Side-chain replacements in a minibinder against a DUF7674 protein

The target was a DUF7674 domain-containing protein from Actinomycetes, or possibly one domain of it.

Target sequence: MAGHLADRLAAGDASEFDAAFDFIEHLIVHGDPYVSQLGVIGHLEGMQMHTVTSRGVDPEAFRPWLRPLSAKYWEAISRFWELGTPIPHIQPG

Starting binder sequence: MSIKEFVKLVVEQLKKDGVEFDEKEMREELRRLFRIRAASLGQNKNPPPPGYFPGVDENSSPEELEKTVKDVAFRAKLVAKRLKKRRAQ

Folding the sequences together gives this model.
């Protein structure tokens, strides 16, 4: 997903982004622990990784599309790598 | 895969990438971070795993593991920068 969204962003096409970020938020909000981890680690963290930057895309370009809980975890992932602070517990509710 | 094993792979990749760091300090910090990550993800195995990373489970190919190690090493450059600042203080 991260690579596909990066390719679409590089082409100036954000038509899929509302659905994509609603889906990611849904995984985090309503998923069991495995599905919630897929949302946070599988998708959000993946969007900050080399897969995206290697396509010439700045991961910050995704930030305006983040839904509320996705935005919280996006920042937590960034702080984990930058500062060594714990990621908040990744479970529903 | 164990945290110790994964840290070894990431450290070797950082060396390949030409990143400057103290190897002992980096291994210790990465072990600390991966323990925190595993705990954050509710992964309470003994020994604890490094937390979920795509391509690090038993169903992953060697190619998937290599990609993941490169991705994680890319992020670990931030760790190297932080440790360098800490030593300068």
């Amino acid at each position: 997903m991260a690579g596909h969204l990066a390719d679409r962003l590089a082409a100036g096409d954000a038509s899929e982004f509302d659905a994509a970020f609603d889906f990611i938020e849904h995984l985090i909000v309503h998923g069991d622990p495995y599905v919630s981890q897929l949302g946070v680690i599988g998708h959000l963290e993946g969007m900050q990784m080399h897969t995206v930057t290697s396509r010439g895309v700045d991961p910050e370009a995704f930030r305006p599309w983040l839904r509320p809980l996705s935005a919280k975890y996006w920042e937590a992932i960034s702080r984990f790598w930058e500062l060594g602070t714990p990621i908040p517990h990744i479970q529903p509710g | 895969m164990s945290i110790k094993e994964f840290v070894k792979l990431v450290v070797e990749q950082l060396k390949k990438d030409g990143v400057e760091f103290d190897e002992k300090e980096m291994r210790e910090e990465l072990r600390r971070l991966f323990r925190i990550r595993a705990a954050s993800l509710g992964q309470n195995k003994n020994p604890p795993p490094p937390g979920y990373f795509p391509g690090v489970d038993e169903n992953s190919s060697p190619e998937e593991l290599e990609k993941t190690v490169k991705d994680v090493a890319f992020r670990a450059k931030l760790v190297a920068k932080r440790l360098k600042k800490r030593r300068a203080q």

All structures and effects on binding described here came from computation rather than measurement.

In the model, alanine in place of the binder's Leu78 appeared to leave the first candidate no better or worse at binding the target. The leucine, in helix 3, had rested against the target's Trp81, whereas alanine met the neighbouring Glu82. The binder's Val72 picked up contact with Trp81, perhaps compensating, while its Arg75 lost a hydrogen bond to the backbone of the target's Gln48. The starting design remained the template, the best design so far and the basis for the next candidate.

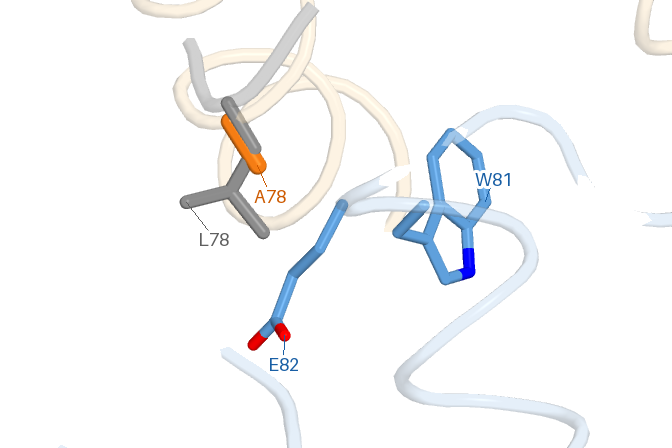
Alanine (orange) in place of the binder's Leu78 (gray), with the target's Trp81 and Glu82 in blue. Here and below, any dashes link polar atoms that lie close in one sampled model; only those that persist from model to model count as bonds in the text.

With methionine in place of the binder's Ser40 and serine in place of Leu78, predicted binding stayed about level. Ser40, in helix 2, had only grazed the target around Ile87; methionine packed against that residue and made a hydrogen bond from its own backbone to the target's Gln37. Serine at position 78 touched the target's Trp81 and Glu82, and the binder's Arg75 again lost its bond to the target backbone. Neither replacement was kept.

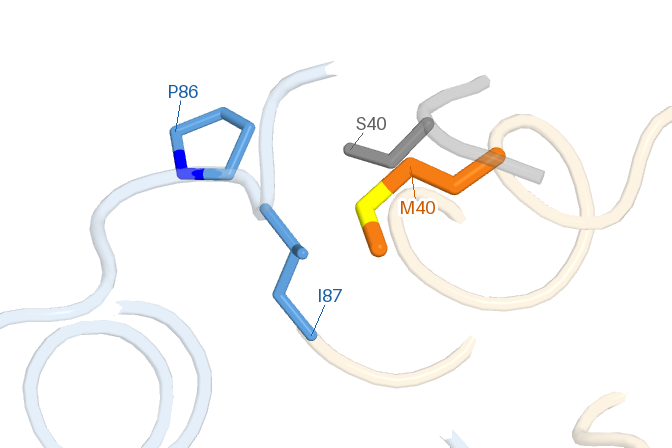
Methionine in place of the binder's Ser40, with the target's Pro86 and Ile87.

Relative to the template, tyrosine in place of the binder's Phe74, together with alanine in place of Leu78, made the predicted interaction stronger. The tyrosine, in helix 3, preserved the ring's contacts with the target's His50 and Thr53 and added Met49. Alanine again traded the target's Trp81 for Glu82. The binder's Arg82 gained a hydrogen bond to the target backbone at Trp81, while its Arg75 lost the one at Gln48. Since the alanine alone had made little difference, the tyrosine probably supplied the gain. Both replacements entered the template.

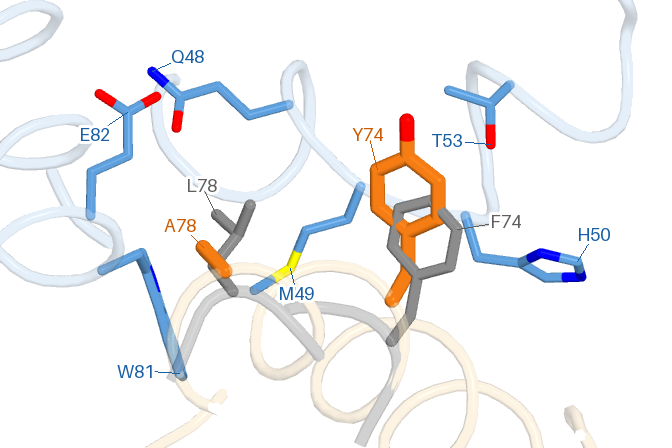
Tyrosine and alanine in place of the binder's Phe74 and Leu78, with the target's Met49, His50, Thr53, Trp81 and Glu82.

Binding with proline in place of the binder's Asp71 was predicted to be weaker. From helix 3, the aspartate had formed hydrogen bonds to the backbone of the target's His50 and Thr51 and to the Thr51 side chain. Proline retained only the packing against the target's Met49. A carboxylate is well suited to accepting bonds from backbone amides and hydroxyl groups, which a proline ring cannot do, and proline may also have strained the helix. The template kept its aspartate.

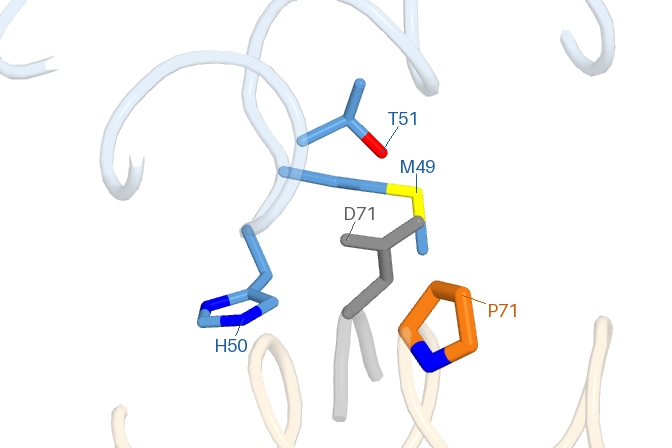
Proline in place of the binder's Asp71, with the target's Met49, His50 and Thr51.

In the model, glutamine in place of Arg37 appeared to leave the binder far worse at binding the target. This helix 2 arginine had lain against the target's Ile41 and Phe80 and formed a salt bridge with Glu45. The candidate could not be placed reliably on the target, so its contacts were unknown. Shorter and uncharged, glutamine presumably could not supply the same combination of reach and charge, and it was discarded.

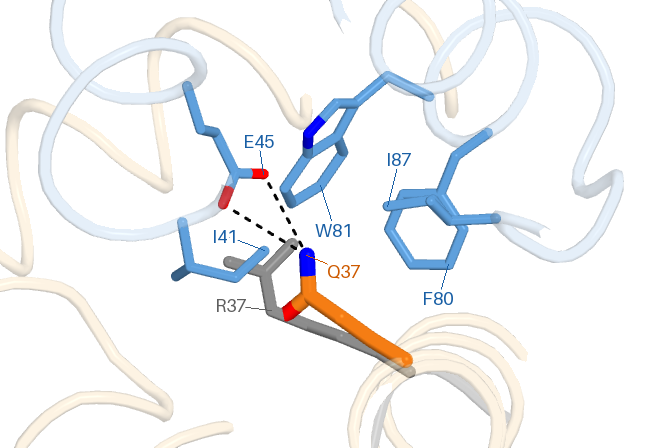
Glutamine in place of the binder's Arg37, with the target's Ile41, Glu45 and Phe80.

With glutamate in place of the binder's Tyr74, computed binding fell. Tyrosine had covered the target's Met49, His50 and Thr53, but glutamate merely brushed the latter two. The patch seemed to prefer a broad ring to a flexible, charged group that is costly to remove from water. The template was unchanged.

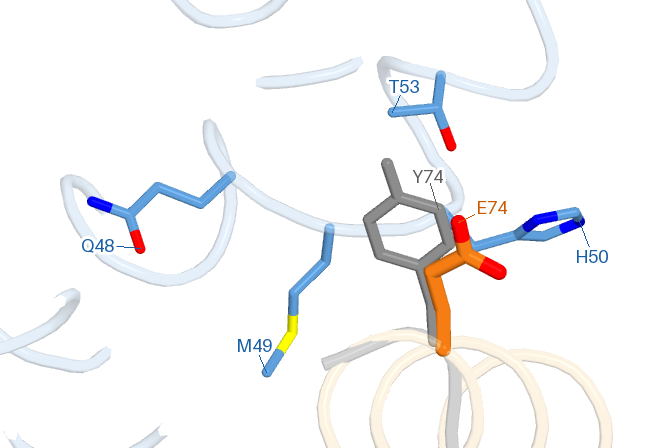
Glutamate in place of the binder's Tyr74, with the target's Met49, His50 and Thr53.

Compared with the template, glutamate in place of the binder's Lys67 weakened the modelled interaction. The lysine, in helix 3, had both packed against the target's Thr51 and formed a hydrogen bond to it. Glutamate kept a hydrogen bond but lost the packing. Either that loss or the reversal of charge could have been responsible, and lysine was retained.

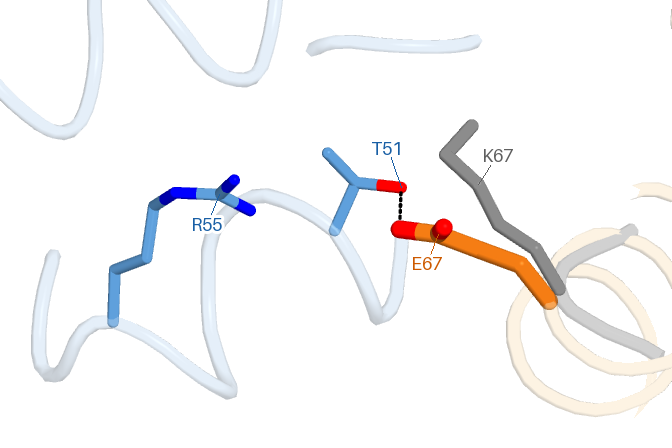
Glutamate in place of the binder's Lys67, with the target's Thr51 and Arg55.

Predicted binding with isoleucine in place of the binder's Tyr74 was weaker. Isoleucine reached the target's His50 but no longer Met49 or Thr53. Elsewhere, the binder's Ile36 gained contact with the target's Phe80, and the binder's Ala78 parted from the target's Glu82. Hydrophobic character alone thus seemed insufficient at position 74, where a short, branched side chain could not match the span of a ring. Tyrosine stayed.

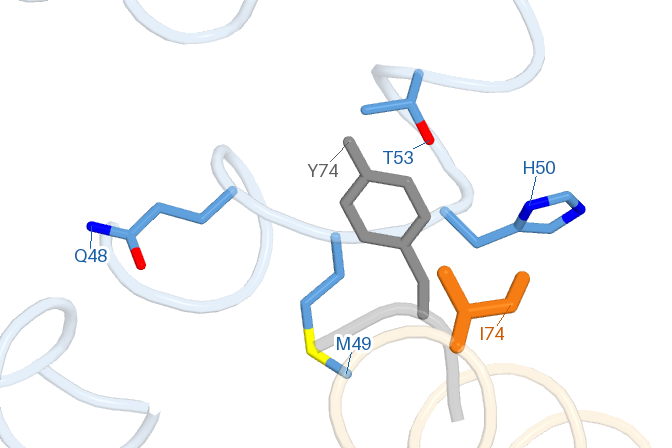
Isoleucine in place of the binder's Tyr74, with the target's Met49, His50 and Thr53.

As modelled, proline in place of Phe34 appeared to make the binder much poorer at binding the target. The phenylalanine had extended from helix 2 onto the target's Trp81, and with proline no dependable arrangement of the complex emerged. Proline both removed an aromatic surface and took away a backbone amide hydrogen used in helical bonding, so the damage may have involved the fold as well as the interface. The replacement was dropped.

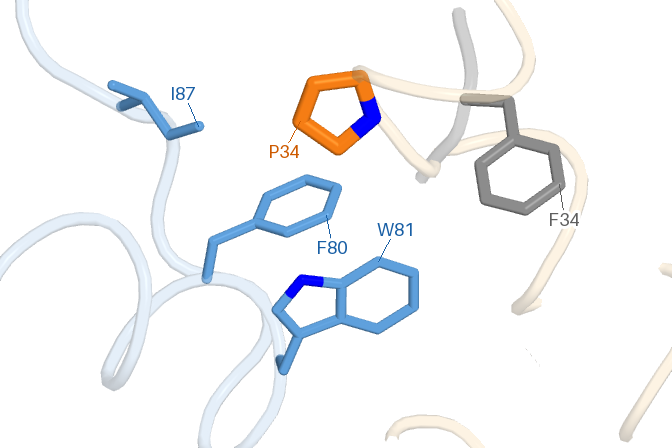
Proline in place of the binder's Phe34, laid onto the template's pose, with the target's Phe80, Trp81 and Ile87.

With lysine in place of the binder's Ser40 and glutamine in place of Ala76, predicted binding fell sharply. In the current template, Ser40 touched the target's Ile87 and formed a hydrogen bond to its backbone, while Ala76, in helix 3, scarcely reached the target's Trp81. The candidate's position on the target was too uncertain to reveal new contacts. Either larger side chain might have caused crowding, but their effects could not be separated, and neither was carried forward.

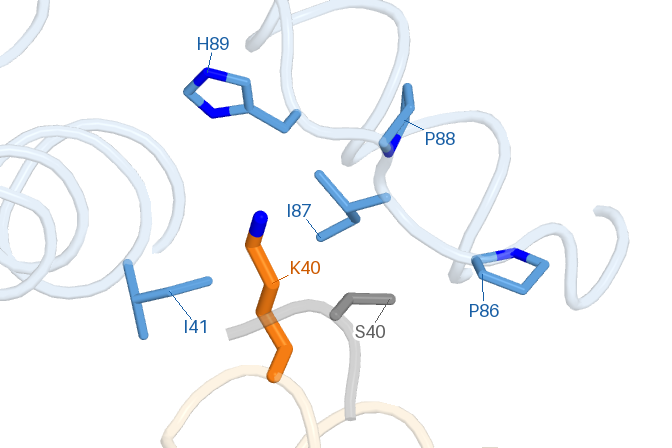
Lysine in place of the binder's Ser40, with the target's Ile41, Pro86, Ile87, Pro88 and His89.

Relative to the template, tyrosine in place of the binder's Arg37 made the computed interaction far weaker. As with glutamine at this position, no trustworthy bound structure resulted. A ring could in principle pack against the target's Ile41 and Phe80, but it could not reproduce the salt bridge to Glu45. The two results together suggested a need for arginine's positive charge, its long and slender shape, or both. Arginine remained.

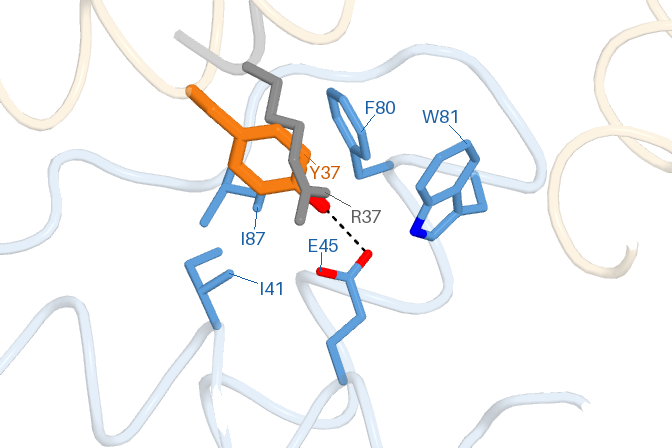
Tyrosine in place of the binder's Arg37, with the target's Ile41, Glu45 and Phe80.

Binding with leucine in place of the binder's Phe34 was expected to be weaker. Leucine hardly reached the target's Trp81, on which the ring had rested. The binder also lost the packing of its Leu33 and Phe53 against the target's Gly84 and Trp81, respectively, and the hydrogen bond from its Arg82 to the Trp81 backbone. Because leucine suits a helix, this result pointed more clearly than the proline had to the value of the ring itself. Phenylalanine was kept.

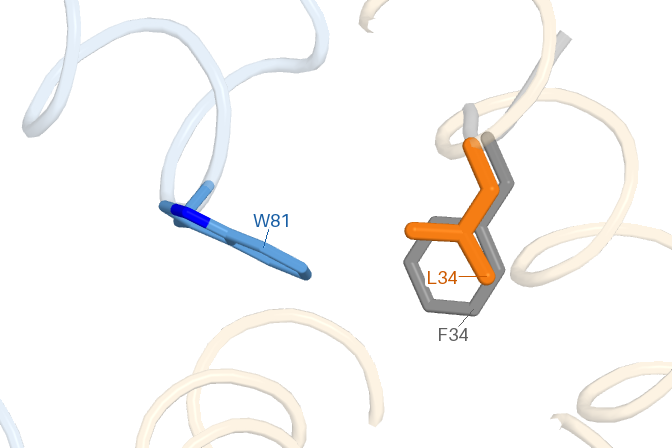
Leucine in place of the binder's Phe34, with the target's Trp81.

In the model, glutamine in place of Ser40 appeared to leave the binder better at binding the target. Like serine, glutamine formed a hydrogen bond to the backbone of the target's Ile87, although it no longer packed against that residue. The binder's Arg82 gained contact with the target's Glu82, while the binder's Leu41 and Phe53 lost theirs with the target's Ile90 and Trp81, respectively. The longer side chain may have allowed better bonding geometry, but the contacts did not clearly explain the gain. This candidate became the template.

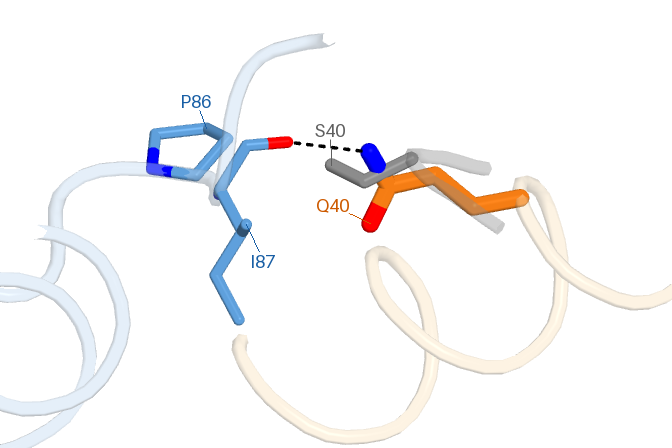
Glutamine in place of the binder's Ser40, with the target's Pro86 and Ile87.

With isoleucine in place of the binder's Asp71, modelled binding dropped steeply. Packing against the target's Met49 survived, but the hydrogen bonds to His50 and Thr51 disappeared. The binder's Lys67 also let go of the target's Thr51, and the binder's Phe34 separated from the target's Trp81. Isoleucine and proline had removed the same polar contacts, which suggested that these were the aspartate's main contribution. The candidate was set aside.

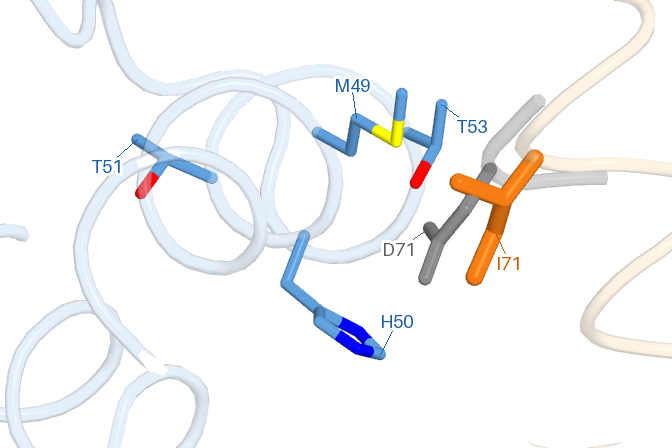
Isoleucine in place of the binder's Asp71, with the target's Met49, His50 and Thr51.

Against the template that now carried Gln40, glutamate in place of the binder's Tyr74 made the predicted interaction much weaker. This time glutamate did pack against the target's Met49 and His50, losing only Thr53, yet the penalty was greater than before. The contacts did not account for that difference, though both results were consistent with a preference for an uncharged ring. Tyrosine was again retained.

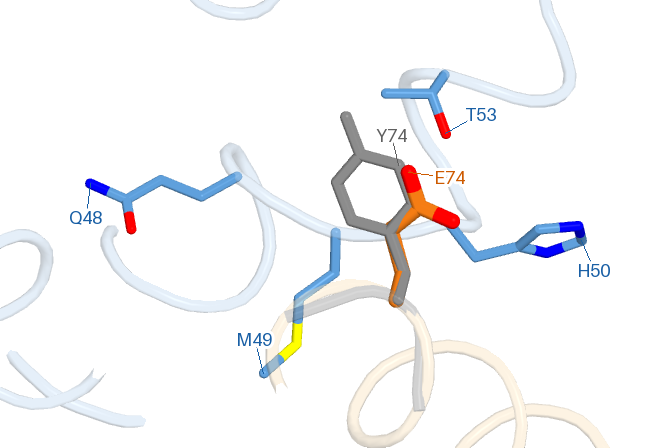
Glutamate in place of the binder's Tyr74, with the target's Gln48, Met49, His50 and Thr53.

Binding with tryptophan in place of the binder's Pro49 was computed to be stronger. This loop proline had made only glancing contact with the target's Tyr34, and tryptophan similarly skimmed Tyr34 and Gln37. The large ring might have sheltered the edge of the interface, or removing proline might have let the loop settle differently, but such faint contacts left the cause unresolved. Tryptophan joined the template.

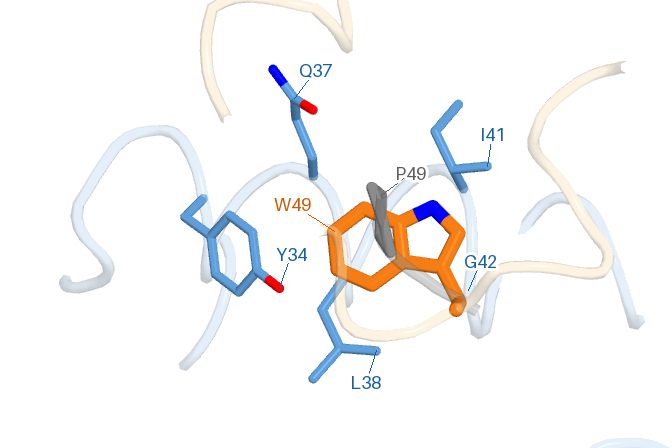
Tryptophan in place of the binder's Pro49, with the target's Tyr34, Gln37, Leu38 and Ile41.

As modelled, valine in place of Pro48 and asparagine in place of Lys70 appeared to leave the binder worse at binding the target. The loop proline had rested on the target's Tyr34, whereas valine found no lasting contact. In helix 3, asparagine still met the target's His50, as lysine had. Proline often stacks favorably on aromatic rings, making that lost contact a plausible cause, but the removal of lysine's charge and length could also have mattered. Neither replacement was adopted.

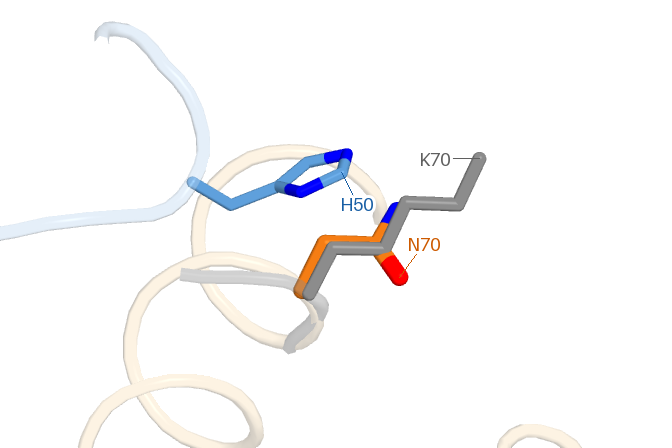
Asparagine in place of the binder's Lys70, with the target's His50.

With glutamine in place of the binder's Asn46 and phenylalanine in place of Lys67, predicted binding fell. In the loop, glutamine reached the target's Tyr34, where asparagine had made no persistent contact. Phenylalanine, however, largely gave up lysine's packing against the target's Thr51. This echoed the result with glutamate at position 67, although the paired replacements prevented a firm assignment. The template stood.

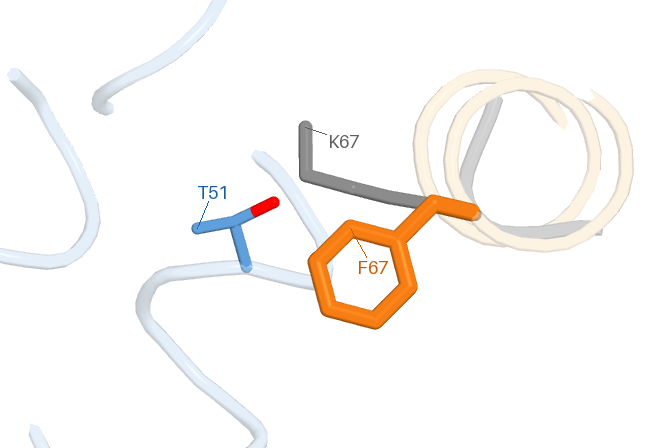
Phenylalanine in place of the binder's Lys67, with the target's Thr51.

Relative to the template, glycine in place of the binder's Ala78 and alanine in place of Val79 made the modelled interaction far weaker. Both helix 3 residues had packed against the target's Trp81, and Ala78 against Glu82 as well; the smaller residues left only marginal contact. The binder's Arg82 also lost its hydrogen bond to the Trp81 backbone. New packing of the binder's Leu33 and Phe53 on that tryptophan, and of its Ile36 on the target's Phe80, did not compensate. Lost surface and a helix loosened by glycine could both have contributed, and the pair was rejected.

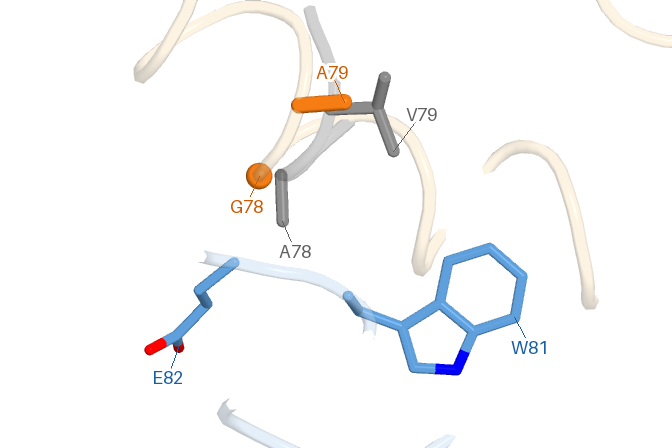
Glycine and alanine in place of the binder's Ala78 and Val79, with the target's Trp81 and Glu82.

The best design overall carried glutamine in place of Ser40, tryptophan in place of Pro49, tyrosine in place of Phe74 and alanine in place of Leu78. It was predicted to bind far better than the starting design, with moderate confidence in the modelled interface.

Final binder sequence: MSIKEFVKLVVEQLKKDGVEFDEKEMREELRRLFRIRAAQLGQNKNPPWPGYFPGVDENSSPEELEKTVKDVAYRAKAVAKRLKKRRAQ

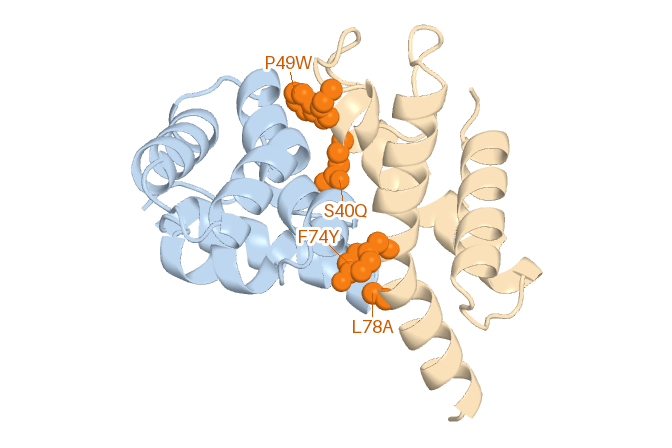
The whole final complex, with the target pale blue, the binder pale orange and the side chains that differ from the start as orange spheres.

Against this target, the predictions favored two charged anchors on the binder: arginine at position 37, paired with the target's Glu45, and aspartate at 71, bonded to the target's His50 and Thr51. They also favored aromatic rings, with phenylalanine at 34 against the target's Trp81 and tyrosine at 74 across its Met49, His50 and Thr53. The binder's Val72, Arg75, Ala78, Val79 and Arg82 completed the contacts around the target's Trp81. Glutamine at binder position 40 and tryptophan at 49 improved predicted binding for less evident reasons. Lysine was preferred at 67, while the case for keeping the binder's Pro48 and Lys70 rested on a paired replacement.

The predictions disfavored neutral substitutes for either anchor, non-aromatic residues at binder positions 34 and 74, glutamate at 67, and proline at the helical positions tested. They also weighed against combining lysine at 40 with glutamine at 76. Position 78 tolerated a side chain as small as alanine, but reducing it to glycine while also trimming Val79 carried a large predicted cost.